User: The target is a CSD domain-containing protein from Alcaligenaceae.

Target sequence: MQRRYRMNDVGVIKVIDSLKGFGFITPTKGREVFFHASDCSVGILELRIGDMVRFRIAGEGKRRRAVSVNPIEVI

Starting antibody Fv, numbered sequentially along each chain: VH: QITLKESGPTLVKPTQTLTLTCTVSGFSLTRYDVHWIRQPPGKALEWLGVIWWDGDKNYNAAFMSRLTITKDNSKNQVVLTMNNMDPVDTATYYCARMNFLSDGLDYWGQGTLVTVSS VL: DIQMTQSPSSLSASVGDRVTITCKASQDISNYLAWYQQKPGKAPKLLIYDATTRHTGVPDRFSGSGYGTDFTFTISSLQPEDIATYFCQQADTGELTFGQGTKLEIK

The two are predicted to dock like this:
Amino acid sequence: MQRRYRMNDVGVIKVIDSLKGFGFITPTKGREVFFHASDCSVGILELRIGDMVRFRIAGEGKRRRAVSVNPIEVI
Amino acid sequence: QITLKESGPTLVKPTQTLTLTCTVSGFSLTRYDVHWIRQPPGKALEWLGVIWWDGDKNYNAAFMSRLTITKDNSKNQVVLTMNNMDPVDTATYYCARMNFLSDGLDYWGQGTLVTVSS
Amino acid sequence: DIQMTQSPSSLSASVGDRVTITCKASQDISNYLAWYQQKPGKAPKLLIYDATTRHTGVPDRFSGSGYGTDFTFTISSLQPEDIATYFCQQADTGELTFGQGTKLEIK
Repeated sequence: MQRRYRMNDVGVIKVIDSLKGFGFITPTKGREVFFHASDCSVGILELRIGDMVRFRIAGEGKRRRAVSVNPIEVI
Repeated sequence: QITLKESGPTLVKPTQTLTLTCTVSGFSLTRYDVHWIRQPPGKALEWLGVIWWDGDKNYNAAFMSRLTITKDNSKNQVVLTMNNMDPVDTATYYCARMNFLSDGLDYWGQGTLVTVSS
Repeated sequence: DIQMTQSPSSLSASVGDRVTITCKASQDISNYLAWYQQKPGKAPKLLIYDATTRHTGVPDRFSGSGYGTDFTFTISSLQPEDIATYFCQQADTGELTFGQGTKLEIK
């Protein structure tokens, strides 16, 4: 069975921990989601709290995270 | 101007492999996802799969054993490969772009009819 | 796997009529639904996304409504050029699913 989550998701970065290499996104709909720096298309130092990003959700429960995190420059 | 165009053979024999190329213009394959959809004559649209901007892929479970989607971002090409063709696979094949803000397929190619017969 | 069921499968109406087509999802898809128009021999054309938002350039007579599982597409005053098959499509999952289509004819 392939992914049960949306084809694409959009949200805003709420938390970045540059030293530990992770952050959290507040999606347009739904609950906060964790992301790791290795799942971003840009370096984590290029991301800022408040940046709009697109992503896809992977995993379930405790393993739920955002992957393919990519900043959106056009609103 | 945003365009997509499907190209490839229009006639294949049963058991042969179909290869179709979607050539895109006016947008980057590193920014937009491309989908393949087919439509047998007189029938409903059938989603085949997607290749995302980052190269990740997902396929319709009914076809995943014989379906491959690849792309070359620098050549603006998305390639559909479908093994072991059968007459029931006769359809018009479309490539289409998804707008990730709306999740709508906002631009479609004109489609190419592929006939599978002896 | 989300199934999309349209009704009716076909209908005939007169120019100027209000036309309503429904689409039912097998599970809650929020507002992640699109409507397409397809004329014979042509690719589908996006009309509505997010259940209610008209795509750029789509005339005001086309509208959509609904949330969750039950969705409605309306043509407020049917025009001769609206002869087509209309499809809904869910966009809530990583696999797209289309309705079987509604063929619209003008009497």

Reply: All structures and binding effects here are model predictions, so experiments could show something different.

User: What does the first candidate, VH M98Y/VL Y32Q, do?

Reply: VH Met98 rests against target Met7, while VL Tyr32 lies against target Arg6 and Lys29 and hydrogen-bonds to the arginine. The pair is predicted to be damaging. VH Tyr98 adds contact with target Asn8, but VL Gln32 only grazes Arg6 and Lys29, and VH Asp103 loses its bonds to the target. Losing the VL ring may outweigh the polar contacts gained nearby, though neither mutation is isolated.

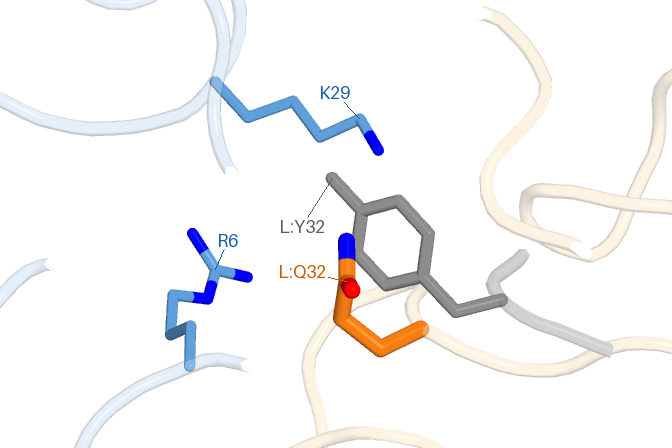
VL Y32Q beside target Arg6 and Lys29, with the old side chain gray, the new one orange and target residues blue. Dashes in these pictures mark polar contacts in a single prediction; the discussion ignores those that don't recur across predictions.

User: How about VH R31W/VL E95Y?

Reply: VH Arg31 hydrogen-bonds through its backbone to target Arg54, and VL Glu95 brushes target Met7. This candidate is predicted to be severely damaging. No reliable binding pose emerges, and the modest original contacts do not explain so large an effect.

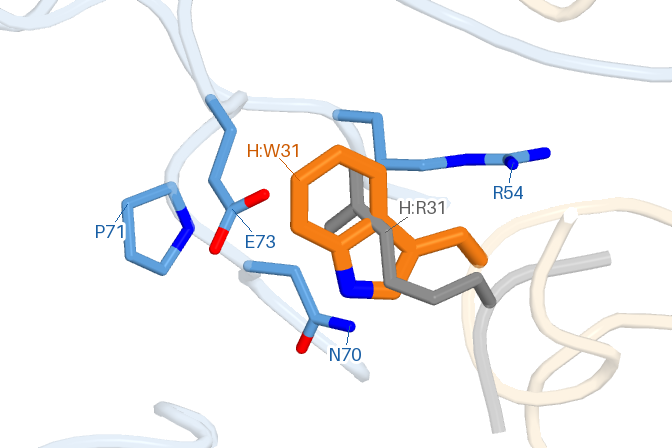
VH R31W with target Arg54, Asn70, Pro71 and Glu73.

User: And VH D33E on its own?

Reply: VH Asp33 makes only faint contact with target Asn8. Lengthening it is predicted to be damaging. The glutamate gains a hydrogen bond to Asn8, but VH Asp54 loses its salt bridge to target Arg56, and VL Asn31 its bond to target Lys29. With the charge unchanged, the extra methylene probably unsettles the surrounding fit.

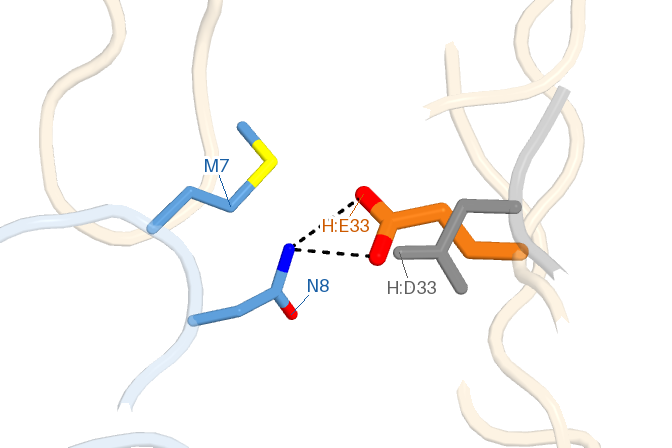
VH D33E next to target Met7 and Asn8.

User: What happens with VH W52E/W53E?

Reply: VH Trp52 sits against target Met7 and Arg56 and hydrogen-bonds to the Met7 backbone. VH Trp53 covers target Ser41, Arg54, Ser68 and Asn70. Replacing both is predicted to be very damaging, leaving no dependable pose. Glutamates might seem suited to the nearby arginines, but their charge apparently cannot replace broad aromatic surfaces.

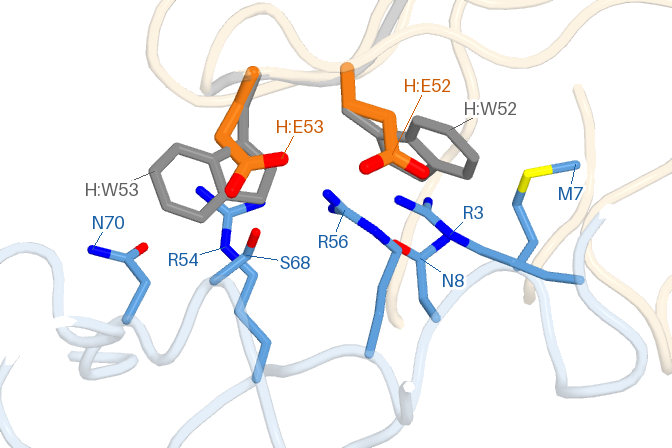
VH W52E/W53E laid onto the incumbent's pose, near target Met7, Arg54, Arg56, Ser68 and Asn70.

User: What about VH T30E/W52Q?

Reply: VH Thr30 just reaches target Arg54, while VH Trp52 lies against target Met7 and Arg56. The combination is predicted to be strongly damaging, and the complex cannot be placed with confidence. Loss of the indole is the likelier cause, although the added acid may contribute.

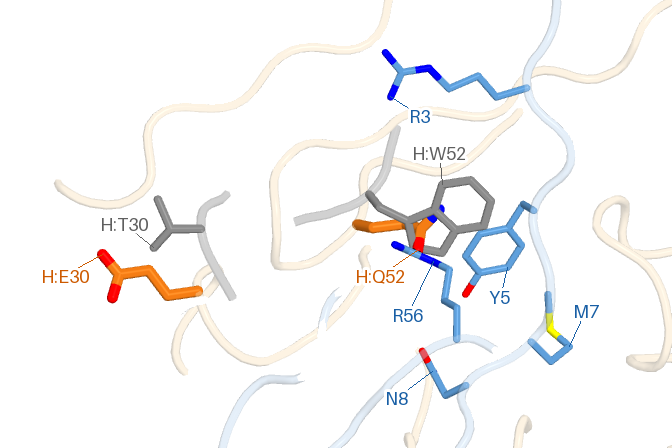
VH T30E/W52Q with target Tyr5, Met7, Asn8 and Arg56.

User: How does VH F100Y/D103W fare?

Reply: In CDR-H3, VH Phe100 contacts target Asn8, Arg54 and Ile72. VH Asp103 forms a salt bridge with target Arg6 and a hydrogen bond with Asn8. Together the mutations are predicted to be highly damaging. Without a trustworthy pose, crowding around Asn8 by the larger side chains is only a guess.

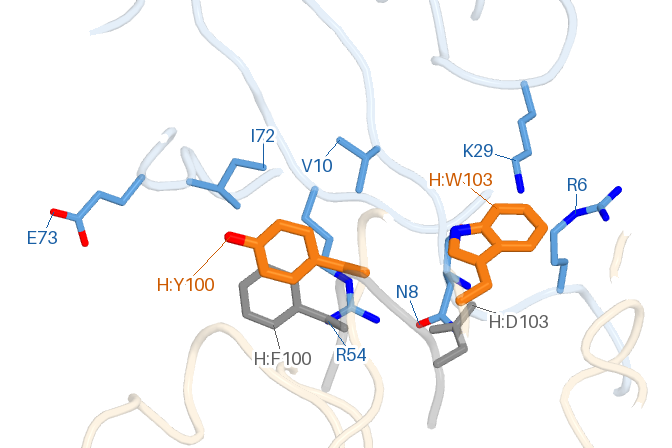
VH F100Y/D103W among target Arg6, Asn8, Lys29, Arg54 and Ile72.

User: What does VH D103N do?

Reply: It removes the charge from the aspartate that pairs with target Arg6 and bonds to target Asn8. The mutation is predicted to be advantageous, and this candidate becomes the incumbent. VH Asn103 nestles against target Met7 and Asn8, hydrogen-bonding to both the backbone and side chain of Asn8. VH Asp33 also bonds to Asn8, VL Tyr32 bonds to target Asp9, and VL Asp50 pairs with target Lys29. An amide can donate as well as accept hydrogen bonds, which likely suits this loop better than the salt bridge does.

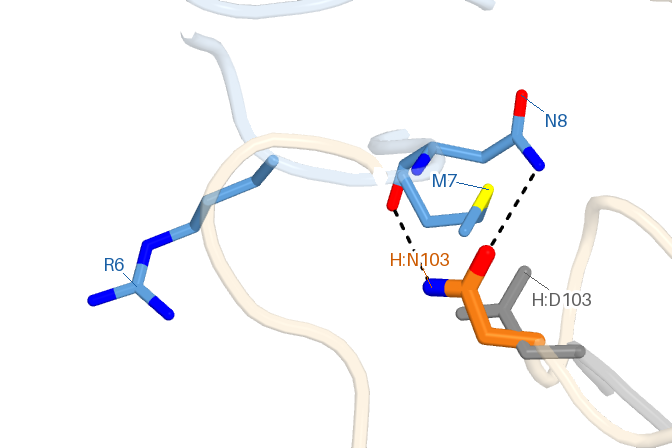
VH D103N beside target Arg6, Met7 and Asn8.

User: And VH W52Y/W53V?

Reply: In the incumbent, VH Trp52 touches target Tyr5, Met7 and Arg56, and VH Trp53 still spans target Ser41, Arg54, Ser68 and Asn70. These replacements are predicted to be severely damaging, with no settled pose. Tyrosine may fail to reproduce the indole's fit, or valine may cover too little surface.

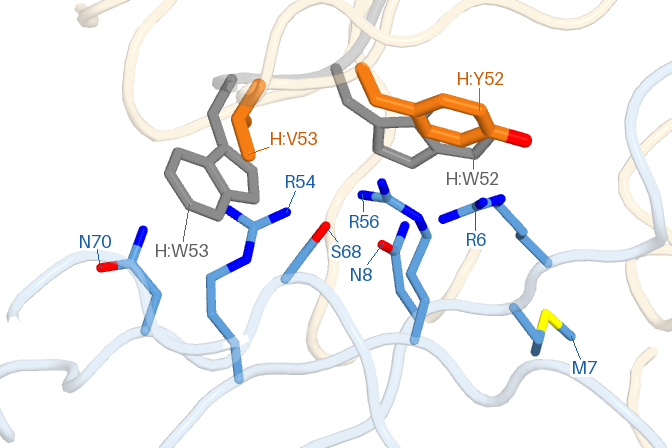
VH W52Y/W53V with target Met7, Arg54, Arg56, Ser68 and Asn70.

User: What comes of VH R31K/W53F?

Reply: VH Arg31 has its backbone bond to target Arg54, on the patch that VH Trp53 covers. The pair is predicted to be advantageous, so both join VH D103N in the incumbent. VH Lys31 keeps the backbone bond, and VH Phe53 retains target Arg54, Ser68 and Asn70. VL gains contacts with target Arg4, Tyr5 and Arg6, while the losses include the salt bridge from VH Asp54 to target Arg56. A smaller ring may let the partners settle differently, but the credit cannot be divided between the mutations.

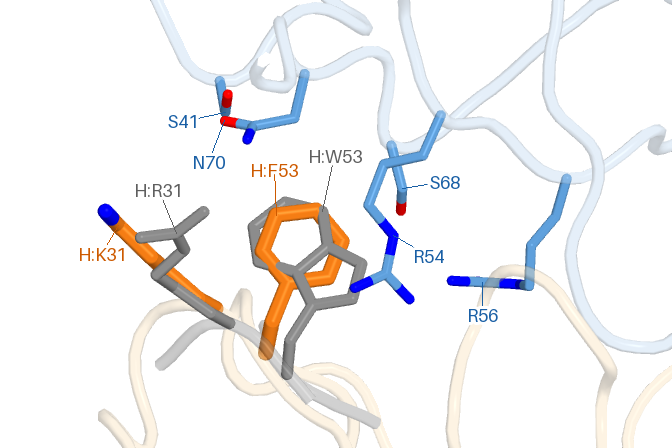
VH R31K/W53F near target Ser41, Arg54, Arg56, Ser68 and Asn70.

User: How about VH F53Q/F100M?

Reply: Both phenylalanines touch target Arg54, with VH Phe53 also on target Ser68 and Asn70, and VH Phe100 on target Asn8 and Ile72. Exchanging them is predicted to be damaging. VH Met100 keeps the same partners, whereas VH Gln53 hydrogen-bonds to Arg54 but gives up Ser68 and Asn70. Flat rings seem to serve this surface better than flexible chains, even with a bond gained.

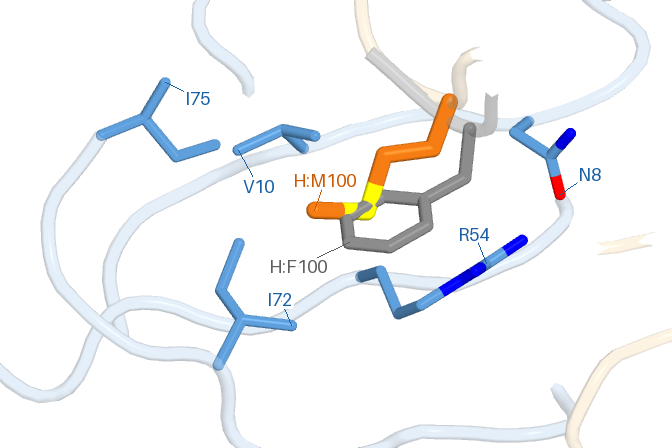
VH F100M with target Asn8, Val10, Arg54, Ile72 and Ile75.

User: What about VH W52L/F53W?

Reply: VH Trp52 leans on target Met7 and Arg56, and VH Phe53, which here reverts to tryptophan, on target Arg54, Ser68 and Asn70. This candidate is predicted to be very damaging. The pose shifts, VH Leu52 touches only target Tyr5, and salt bridges to both arginines disappear. VH Trp53 recovers its original contacts, which points to the leucine as the main problem.

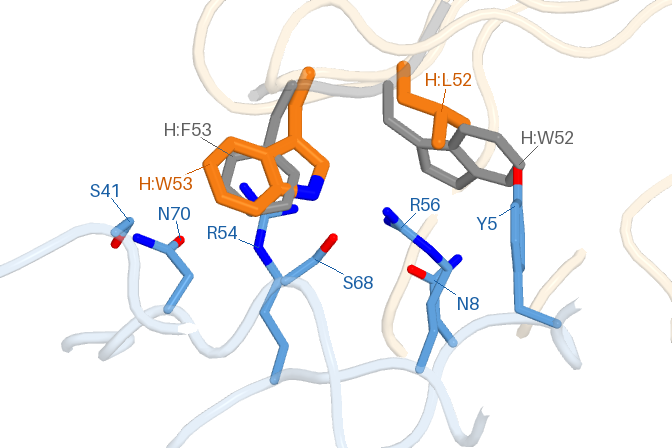
VH W52L/F53W amid target Tyr5, Ser41, Arg54, Arg56, Ser68 and Asn70.

User: What is the effect of VL D92Y/E95P?

Reply: In CDR-L3, VL Asp92 forms a salt bridge with target Arg4, and VL Glu95 skims target Met7. The change is predicted to be advantageous, and both mutations enter the incumbent. VL Tyr92 lies along target Arg6, hydrogen-bonds to it, and makes a backbone-to-backbone bond with Met7. VL Pro95 hardly contacts target Tyr5, but VH Trp47 and VH Asn58 now close against that ring. VL Tyr32 and VL Asp50 give up contacts with Arg6. Proline may stiffen the loop while tyrosine supplies surface, though their effects are not separated.

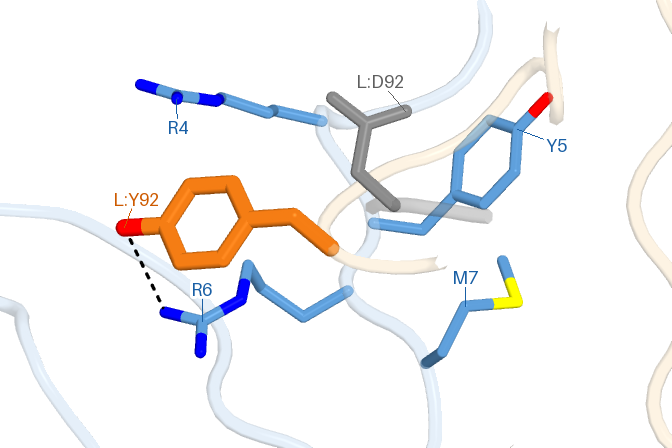
VL D92Y alongside target Arg4, Tyr5, Arg6 and Met7.

User: And VH N103Y/VL N31Q?

Reply: VH Asn103 touches target Met7 and bonds to target Asn8, while VL Asn31 bonds to target Lys29. The pair is predicted to be strongly damaging. VH Tyr103 reaches target Asp9, Val10 and Lys29 but forfeits the asparagine's bonds to Asn8, and VL Gln31 touches Lys29 without bonding. The longer side chains probably trade well-placed hydrogen bonds for less useful contact.

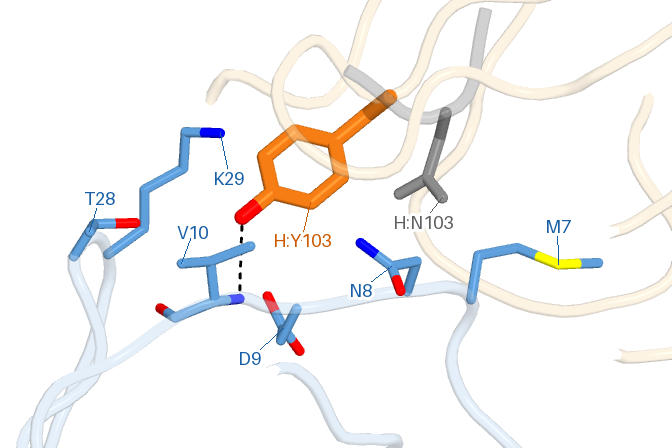
VH N103Y with target Met7, Asn8, Asp9, Val10 and Lys29.

User: How does VH N58R compare?

Reply: VH Asn58 hydrogen-bonds to target Gln2 and rests on target Tyr5. Arginine is predicted to be tolerated, with essentially no change, and the incumbent stays. It contacts both residues but loses the hydrogen bond and brings positive charge near target Arg56. Added packing may roughly offset those costs.

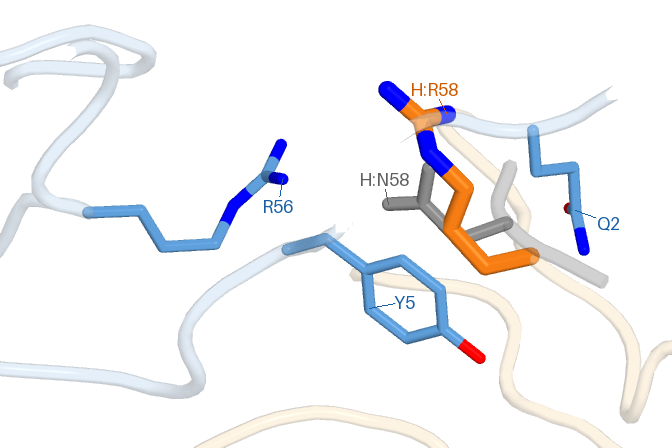
VH N58R near target Gln2, Tyr5 and Arg56.

User: What happens with VH D33N/L101I?

Reply: VH Asp33 now bonds to target Asn8 and forms a salt bridge with target Arg54, while VH Leu101 only grazes target Val10 and Ile72. The candidate is predicted to be severely damaging and yields no reliable pose. Losing the charge opposite Arg54 is a plausible cause, though the branching of isoleucine could also disturb CDR-H3.

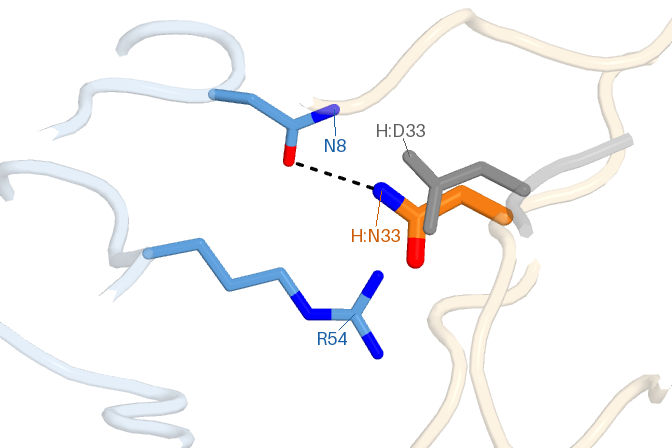
VH D33N with target Asn8 and Arg54.

User: What about VH Y32W/VL G94E?

Reply: VH Tyr32 lightly touches target Arg54, and VL Gly94 bonds backbone to backbone with target Tyr5. This combination is predicted to be damaging. VH Trp32 finds no lasting contact. VL Glu94 gains a salt bridge to target Arg56, but the backbone bond goes, as does the contact between VH Trp47 and Tyr5. Glycine may allow a close approach that a side chain prevents.

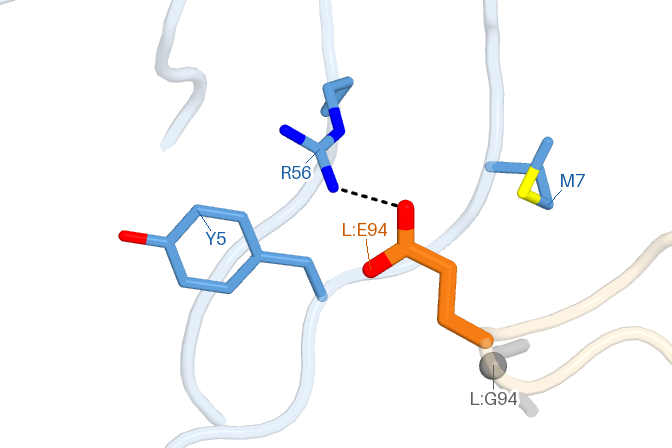
VL G94E beside target Tyr5, Met7 and Arg56.

User: Which design is best overall?

Reply: The incumbent, carrying VH R31K/W53F/D103N and VL D92Y/E95P, is predicted to bind far better than the starting antibody, with a confidently modelled interface.

Its sequence: VH: QITLKESGPTLVKPTQTLTLTCTVSGFSLTKYDVHWIRQPPGKALEWLGVIWFDGDKNYNAAFMSRLTITKDNSKNQVVLTMNNMDPVDTATYYCARMNFLSNGLDYWGQGTLVTVSS VL: DIQMTQSPSSLSASVGDRVTITCKASQDISNYLAWYQQKPGKAPKLLIYDATTRHTGVPDRFSGSGYGTDFTFTISSLQPEDIATYFCQQAYTGPLTFGQGTKLEIK

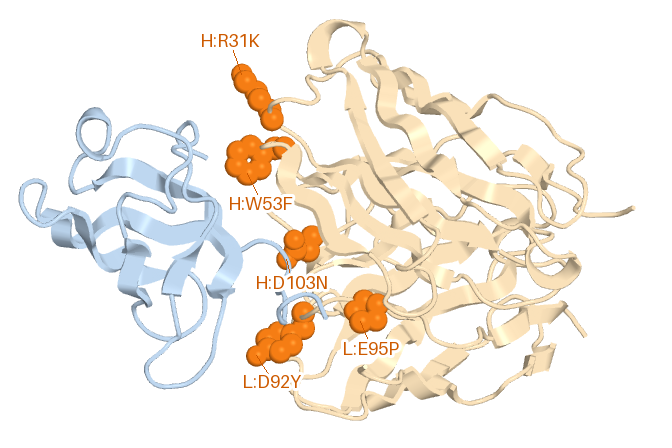
The whole final complex, with the target pale blue, the binder pale orange and side chains that differ from the start as orange spheres.

User: What does this target want from a binder?

Reply: The predictions favor a binder that grips the target loop from Tyr5 to Asn8 while covering the strand bearing Arg54 and Arg56. Aromatic rings provide the cover: VH Trp52 against target Met7 and Arg56, and VH Phe53 and VH Phe100 against target Arg54. Short acids, VH Asp33 and VH Asp56, pair with those arginines.

Along the loop, the predictions favor a small neutral amide at VH 103 for target Asn8, and VL Tyr92 together with VL Pro95, keeping VL Gly94 against the target backbone. VL Asn31 and VL Asp50 hold target Lys29, while VH 58 accepts either asparagine or arginine.

They argue against replacing VH Trp52, putting a bulky ring at VH 103, and lengthening or neutralizing VH Asp33, although most of that evidence comes from paired mutations. They also disfavor gaining a single hydrogen bond or salt bridge at the cost of aromatic packing or backbone pairing.